Target, the mRNA interferase RelE/StbE: MKTYELKFRKNALKEWNRLDATVRRQLSRKLMERLVEPRVESARLSDMPGCYKIKLVASGYRLIYQVIDGELVVLVIAIGKREADAAYRKAHIRLK

Starting binder, a 112-residue nanobody: EVQLVESGGGLVQAGGSLRLSCVASGITIGNYIMAWYRQPPGNERDWVATILDDATALADSVKGRFTVSRDNAKNTLYLQMNSLEPEDTATYYCWDKQNRIWGQGTLVTVSS

Structure prediction before any mutation:
Amino acid sequence: MKTYELKFRKNALKEWNRLDATVRRQLSRKLMERLVEPRVESARLSDMPGCYKIKLVASGYRLIYQVIDGELVVLVIAIGKREADAAYRKAHIRLK
Amino acid sequence: EVQLVESGGGLVQAGGSLRLSCVASGITIGNYIMAWYRQPPGNERDWVATILDDATALADSVKGRFTVSRDNAKNTLYLQMNSLEPEDTATYYCWDKQNRIWGQGTLVTVSS
């Protein structure tokens, strides 16, 4: 089983740095789990090929990442709260 | 200004252990995304390990042998390397993903 390297787009890193510690810790743990098996079918985003989501139900945060198999990379595209699909809109714009 | 200084490299016999340190100045590394890379002689830099908050990930080639950690009180990132093999011979760099800076590197030579 191959472990993927974690990378962040510049804007996603800024969003990460603004998270409170509890949310960041929760996302960190889920991200590290995804580095081992990043293609989770139930988390797949059908309108953004190769992209998947992590949801934190209690806080309402979502994180969008892209899986790049050729490079063994999981690339974090966007982080945001579920209100107005903020993370999805950001990811859609950033992937164009 | 941000600086990263690696230390702890040296010559070690195969099967041996070393602990590398990366001391950061100009930043607080607490929740920072930091990584270790290595550059074998004549080759490109390879990813070794990443630490994100308190979660870690290691490349397959070093899993089970290496551990990455940090000490926020000392503003220092560590790489514990056990069961070293000649293929681990490289210059080891710590990398600050946020500021996009490299340390100067510390050489590890593993002899058979």

The site spans the target's N-terminal strand and neighboring helices. The binder's framework meets target K2, T3 and E5. In CDR1, I33 rests on target F8. In CDR2, L52 and A55 together cover target W16, S28 and M32, while D54 pairs with target R29. In CDR3, Q98 meets target L13 and N17. Numbering is sequential along each chain, without an antibody scheme.

All structures and outcomes here are computed predictions, untested by experiment. Each trial mutates the parent, meaning the best design so far.

Problem 1. Do N31D and K97Q together improve predicted recognition of the target?

Solution. Yes, greatly. Binder N31 only grazes target R24, whereas D31 forms a salt bridge with it. Binder K97 makes little contact, but Q97 lies against target K7 and hydrogen-bonds to the backbone of L6 and F8. Both mutations make the binder less positive near basic target residues, which may help, though their contributions cannot be separated. This variant becomes the parent.

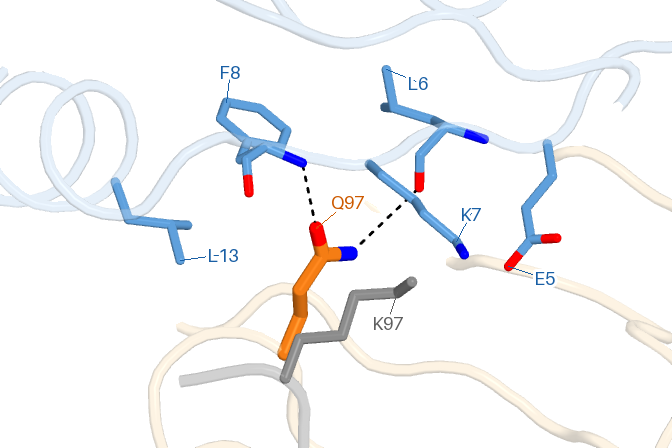
K97Q near target E5, L6, K7, F8 and L13, with the old side chain gray, the new orange and target residues blue. These views use one predicted model apiece and draw its polar contacts as dashes; some don't hold up in repeat predictions, and the text doesn't count them.

Problem 2. Is the T56D variant predicted to lose affinity?

Solution. Yes, a great deal. Binder T56 only brushes target M32, yet the variant has no reliable placement on the target. A carboxylate may be costly beside that nonpolar side chain.

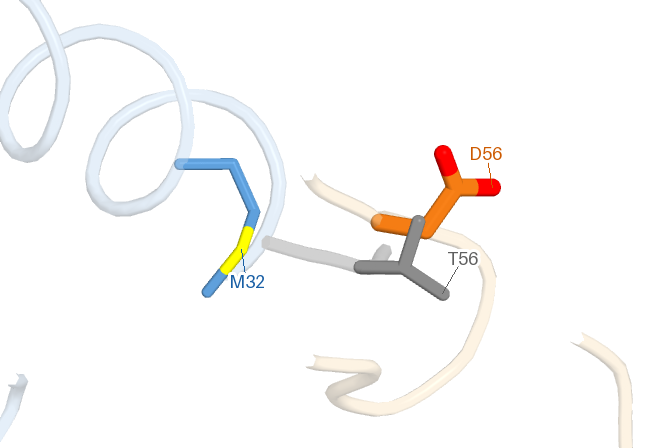
T56D beside target M32.

Problem 3. Estimate whether T50L with D54S improves, impairs or maintains binding.

Solution. The pair is predicted to impair it severely, and no dependable complex emerges. Serine removes the charge that pairs binder D54 with target R29, while leucine adds bulk where T50 skims target M32. Either could be responsible.

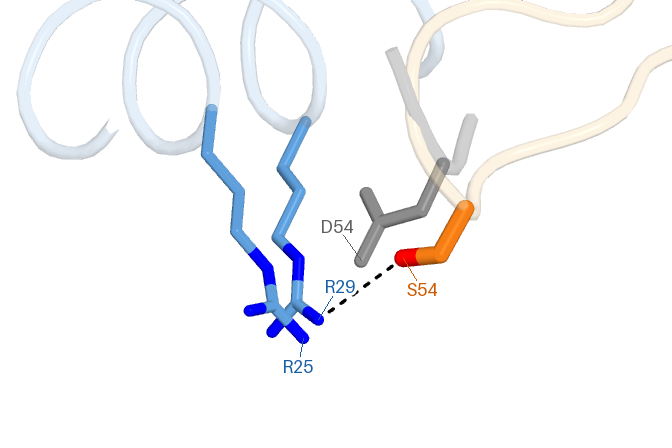
D54S with target R25 and R29.

Problem 4. How does I33T change affinity for the target?

Solution. It sharply lowers predicted affinity. Binder I33 presses against target F8, while threonine manages only a glancing contact with target W16. The smaller, more polar residue probably covers this aromatic patch poorly.

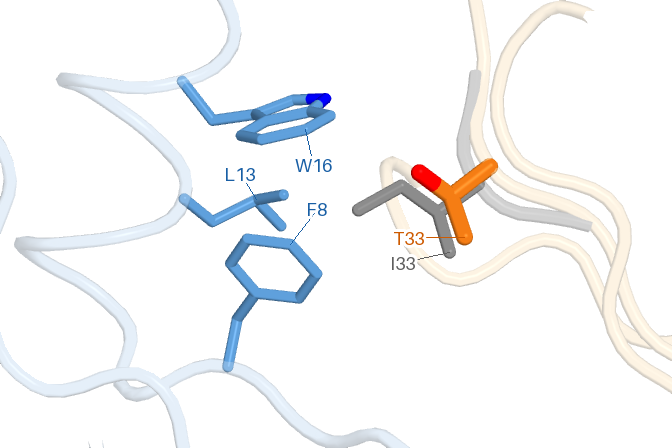
I33T with target F8, L13 and W16.

Problem 5. If you try T56Y with Q97K, what outcome do you anticipate?

Solution. A large decline in predicted binding. Tyrosine, like threonine, hardly reaches target M32. Restoring lysine removes binder Q97's hydrogen bonds to the backbone of target L6 and F8. Binder D31 also loses its salt bridge and R100 its bond to target F8, although I33 gains contact with target W16. This fits a useful role for Q97 without isolating it.

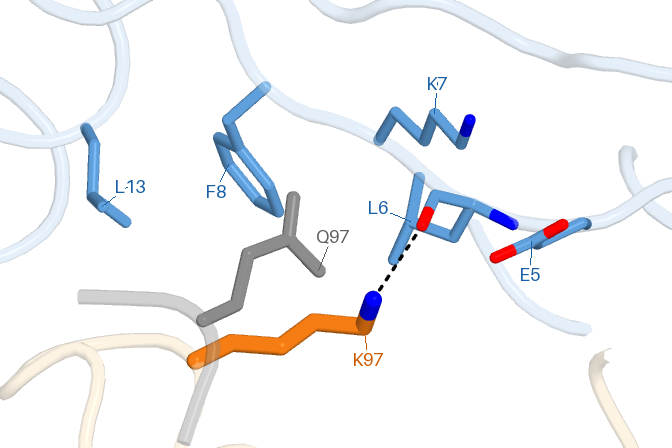
Q97K with target E5, L6, K7, F8 and L13.

Problem 6. Sort I33N into one of three bins: stronger binder, weaker binder or no change.

Solution. Weaker binder, by a wide predicted margin. Asparagine trades packing against target F8 for contact with L6 and a hydrogen bond to its backbone. The binder shifts, gaining some contacts and losing others. Together with I33T, this suggests position 33 needs a hydrophobic side chain.

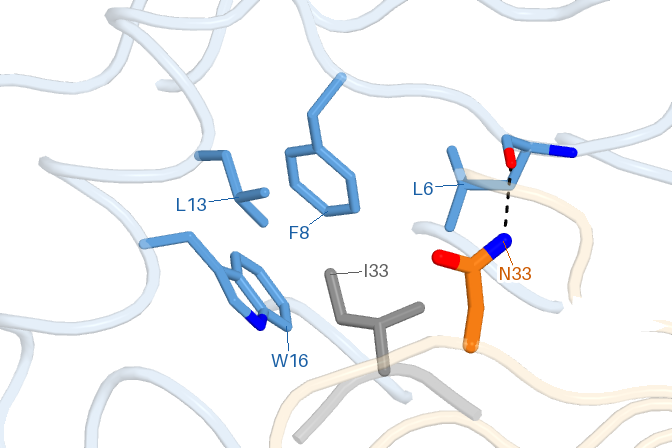
I33N with target L6, F8, L13 and W16.

Problem 7. Does Q98D confer improved recognition of the target?

Solution. No; predicted recognition is essentially unaffected. Aspartate keeps glutamine's contact with target L13 and its hydrogen bond to N17, so either polar residue seems adequate. The parent retains Q98.

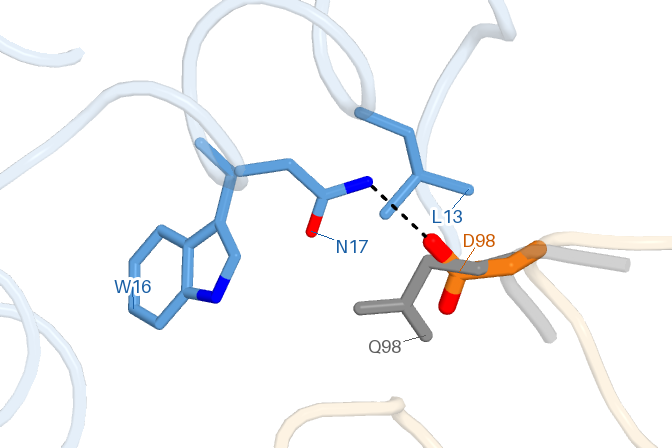
Q98D with target L13, W16 and N17.

Problem 8. Does the variant with L52A and L58F lose affinity?

Solution. Yes, much of its predicted affinity is lost. Binder L52 spans target W16, S28 and M32, but alanine reaches only M32. Binder F58 gains a backbone hydrogen bond to target T3, while other contacts rearrange and D31's salt bridge disappears. Lost leucine packing is a plausible cause, though it is not tested alone.

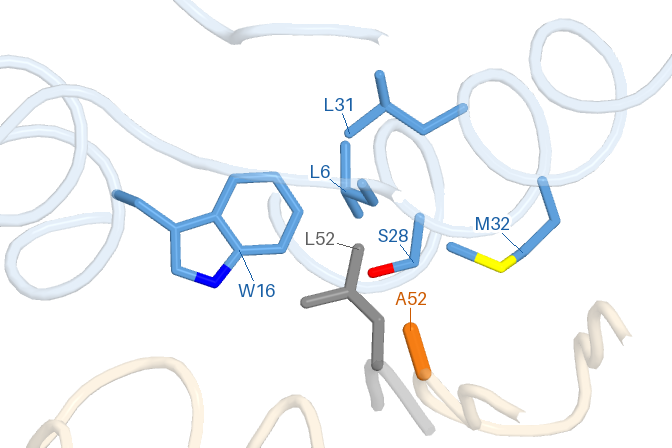
L52A with target L6, W16, S28, L31 and M32.

Problem 9. Estimate whether L52R with A57M improves, impairs or maintains binding.

Solution. Modelled binding is badly impaired, leaving the binder's placement uncertain. In the parent, both L52 and A57 lie against target M32. Arginine brings charge to a largely nonpolar patch and methionine needs extra room, so either may spoil the fit.

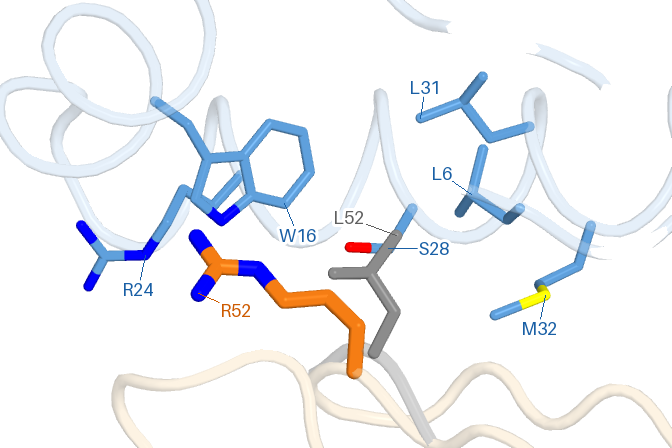
L52R laid onto the parent's pose, near target W16, R24, S28 and M32.

Problem 10. How does A57L change affinity for the target?

Solution. It lowers computed affinity considerably. Leucine contacts target V36 instead of M32, and the binder shifts. Despite new contacts elsewhere, binder I33 leaves target F8 and D31 loses its bridge to target R24. The larger side chain seems to push the interface out of register.

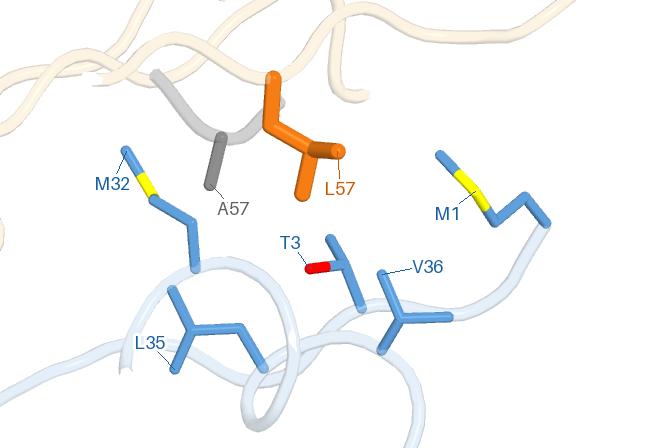
A57L with target M1, T3, M32, L35 and V36.

Problem 11. What would you anticipate for binding if you try A57G?

Solution. A steep predicted decline. Without alanine's methyl group, packing against target M32 nearly vanishes, and binder D31's salt bridge goes too. Glycine may also loosen the loop. Since leucine fares poorly as well, alanine appears well sized for this space.

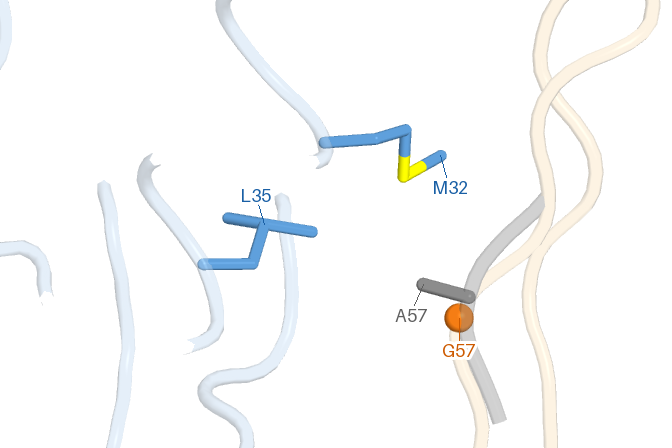
A57G with target M32 and L35.

Problem 12. Sort L52Y with D54T: stronger binder, weaker binder or no change.

Solution. A far weaker binder is predicted, with no trustworthy bound arrangement. Tyrosine may crowd leucine's place against target W16, S28 and M32, and threonine cannot keep the salt bridge to target R29. The two effects are confounded.

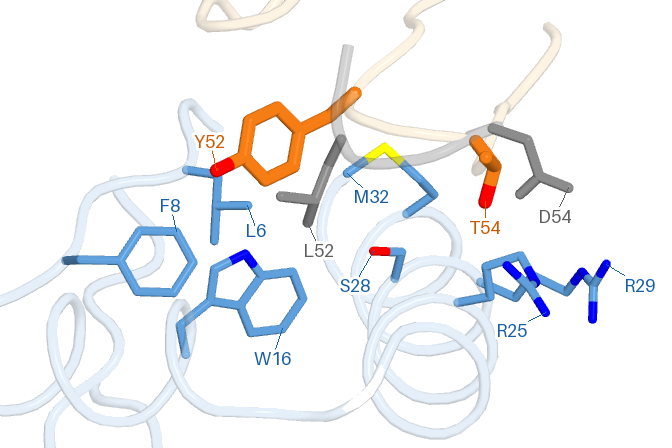
L52Y and D54T near target W16, S28, R29 and M32.

Problem 13. Does L52F confer improved recognition of the target?

Solution. No, predicted recognition worsens greatly, and the complex cannot be placed with confidence. Phenylalanine is still hydrophobic, so its rigid ring probably has the wrong size or shape for leucine's niche among target W16, S28 and M32.

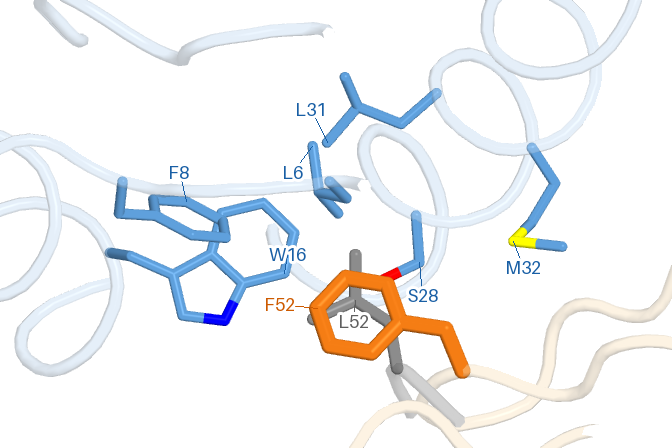
L52F near target F8, W16, S28 and M32.

Problem 14. Does the A55D variant lose affinity for the target?

Solution. Yes, the computed loss is large, and no convincing pose remains. Binder A55 sits against target S28 and M32, where aspartate would probably add unwanted bulk and partly bury a charge.

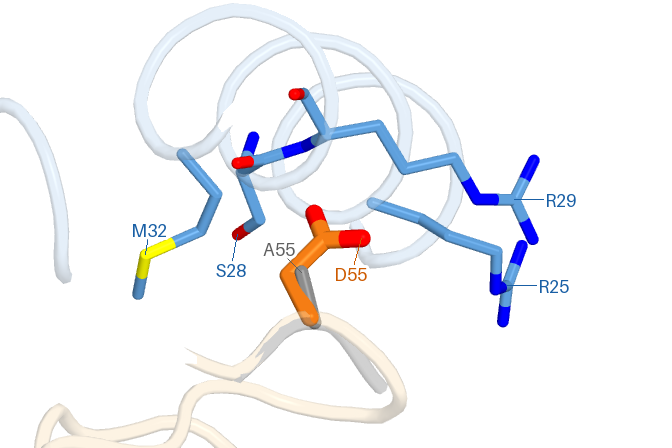
A55D laid onto the parent's pose, with target R25, S28, R29 and M32.

Problem 15. Estimate whether T50V improves, impairs or maintains binding.

Solution. It is expected to impair binding heavily, and the docking becomes uncertain. Binder T50 scarcely meets target M32, so its contacts do not explain this. Valine is similar in size, hinting that threonine's hydroxyl supports the binder's own structure.

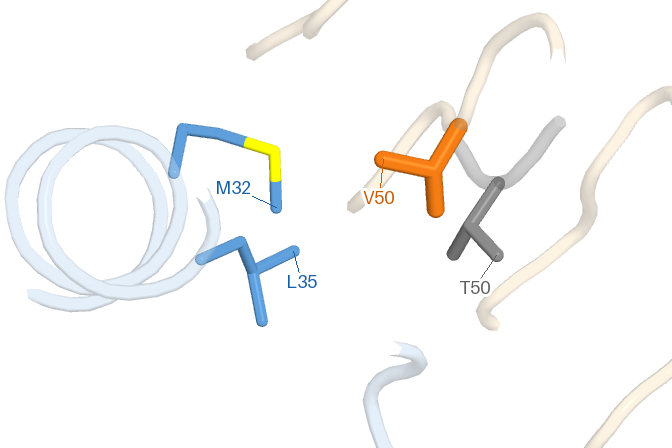
T50V with target M32 and L35.

Problem 16. How do I51V and A57V together change affinity?

Solution. They lower predicted affinity substantially and give no reliable complex. Binder I51 has no lasting target contact but may brace CDR2, while valine at 57 may crowd target M32. Crowding would agree with A57L, but neither mutation is isolated.

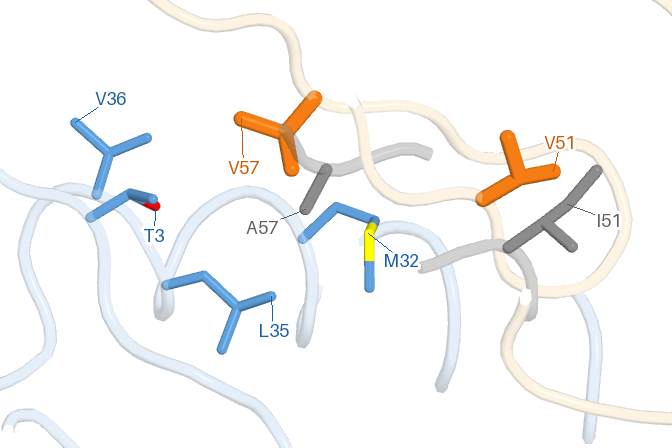
A57V and I51V with target T3, M32, L35 and V36.

Problem 17. If you try D53Q with D54T, what outcome do you anticipate?

Solution. A major decline in modelled binding, without a well-defined pose. Binder D53 and D54 form salt bridges with target R25 and R29, respectively. Neutralizing both probably removes attraction to this basic helix, though each one's share is unknown.

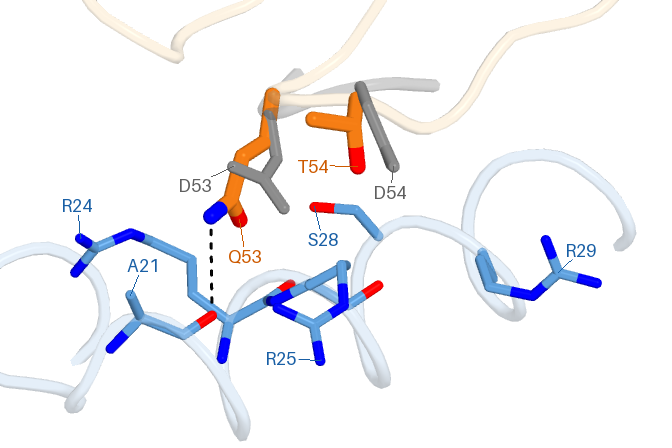
D53Q and D54T near target R24, R25, S28 and R29.

Problem 18. Sort R100E: stronger binder, weaker binder or no change.

Solution. Stronger binder, according to the prediction. Binder R100 hydrogen-bonds to the backbone of target F8, whereas E100 forms a salt bridge with target K10. Reversing the charge plausibly suits this lysine-bearing surface. This variant becomes the parent.

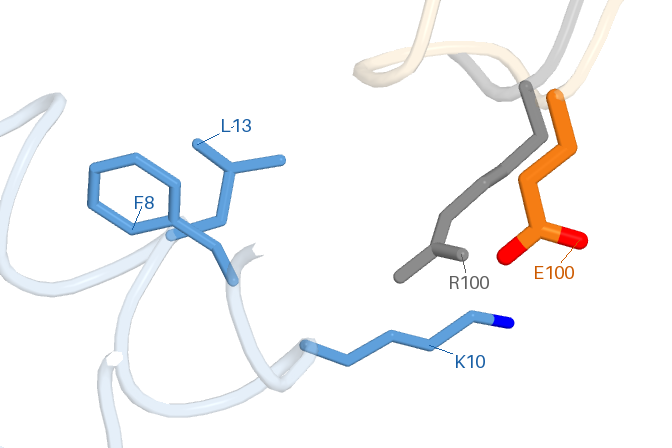
R100E with target F8, K10 and L13.

Problem 19. Does L58P confer improved recognition of the target?

Solution. No; computed recognition stays about the same. Leucine and proline both merely graze target T3, which may explain the tolerance. Binder D53 gains a hydrogen bond to the backbone of target R25, without evident benefit. The parent keeps L58.

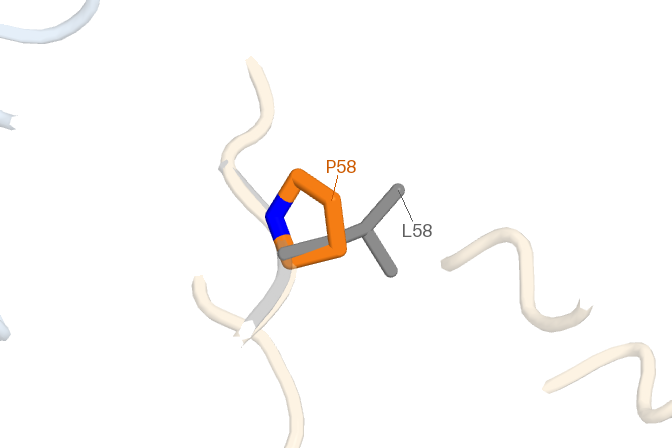
L58P, with no target residue near enough to draw.

The best design carries N31D, K97Q and R100E, and is predicted to bind far better than the start: EVQLVESGGGLVQAGGSLRLSCVASGITIGDYIMAWYRQPPGNERDWVATILDDATALADSVKGRFTVSRDNAKNTLYLQMNSLEPEDTATYYCWDQQNEIWGQGTLVTVSS

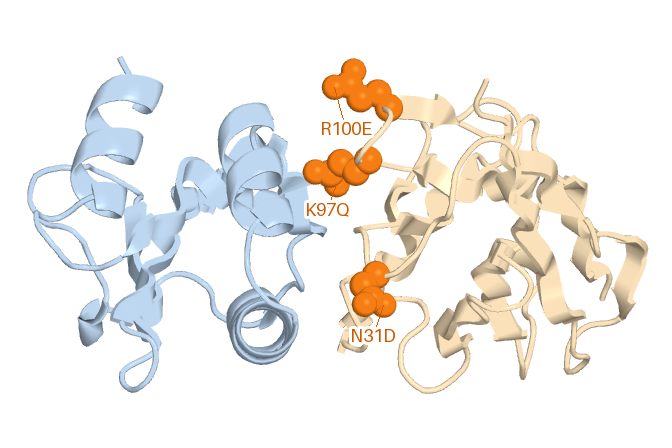
The final complex, with the target pale blue, the binder pale orange and the mutated side chains as orange spheres.

For this target, the predictions favor a closely fitted hydrophobic center: binder I33 against target L6 and F8, L52 against target F8, W16 and S28, and alanines at 55 and 57 against target M32. Binder framework residues Y37, W47, D60 and K63 hold the target's N-terminal stretch, though no trial tests them.

Around that center, they favor polar and acidic side chains. Binder Q97 bonds to the target backbone, glutamine or aspartate at 98 bonds to target N17, and E100 pairs with target K10. Aspartates at binder 31, 53 and 54 appear to suit the arginine-rich helix, but none is tested alone, and their salt bridges are not evident in the final model.

The predictions argue against polar residues at binder 33, an aromatic ring at 52, aspartate at 55 or 56, growing or shrinking A57, and replacing T50 with a nonpolar residue.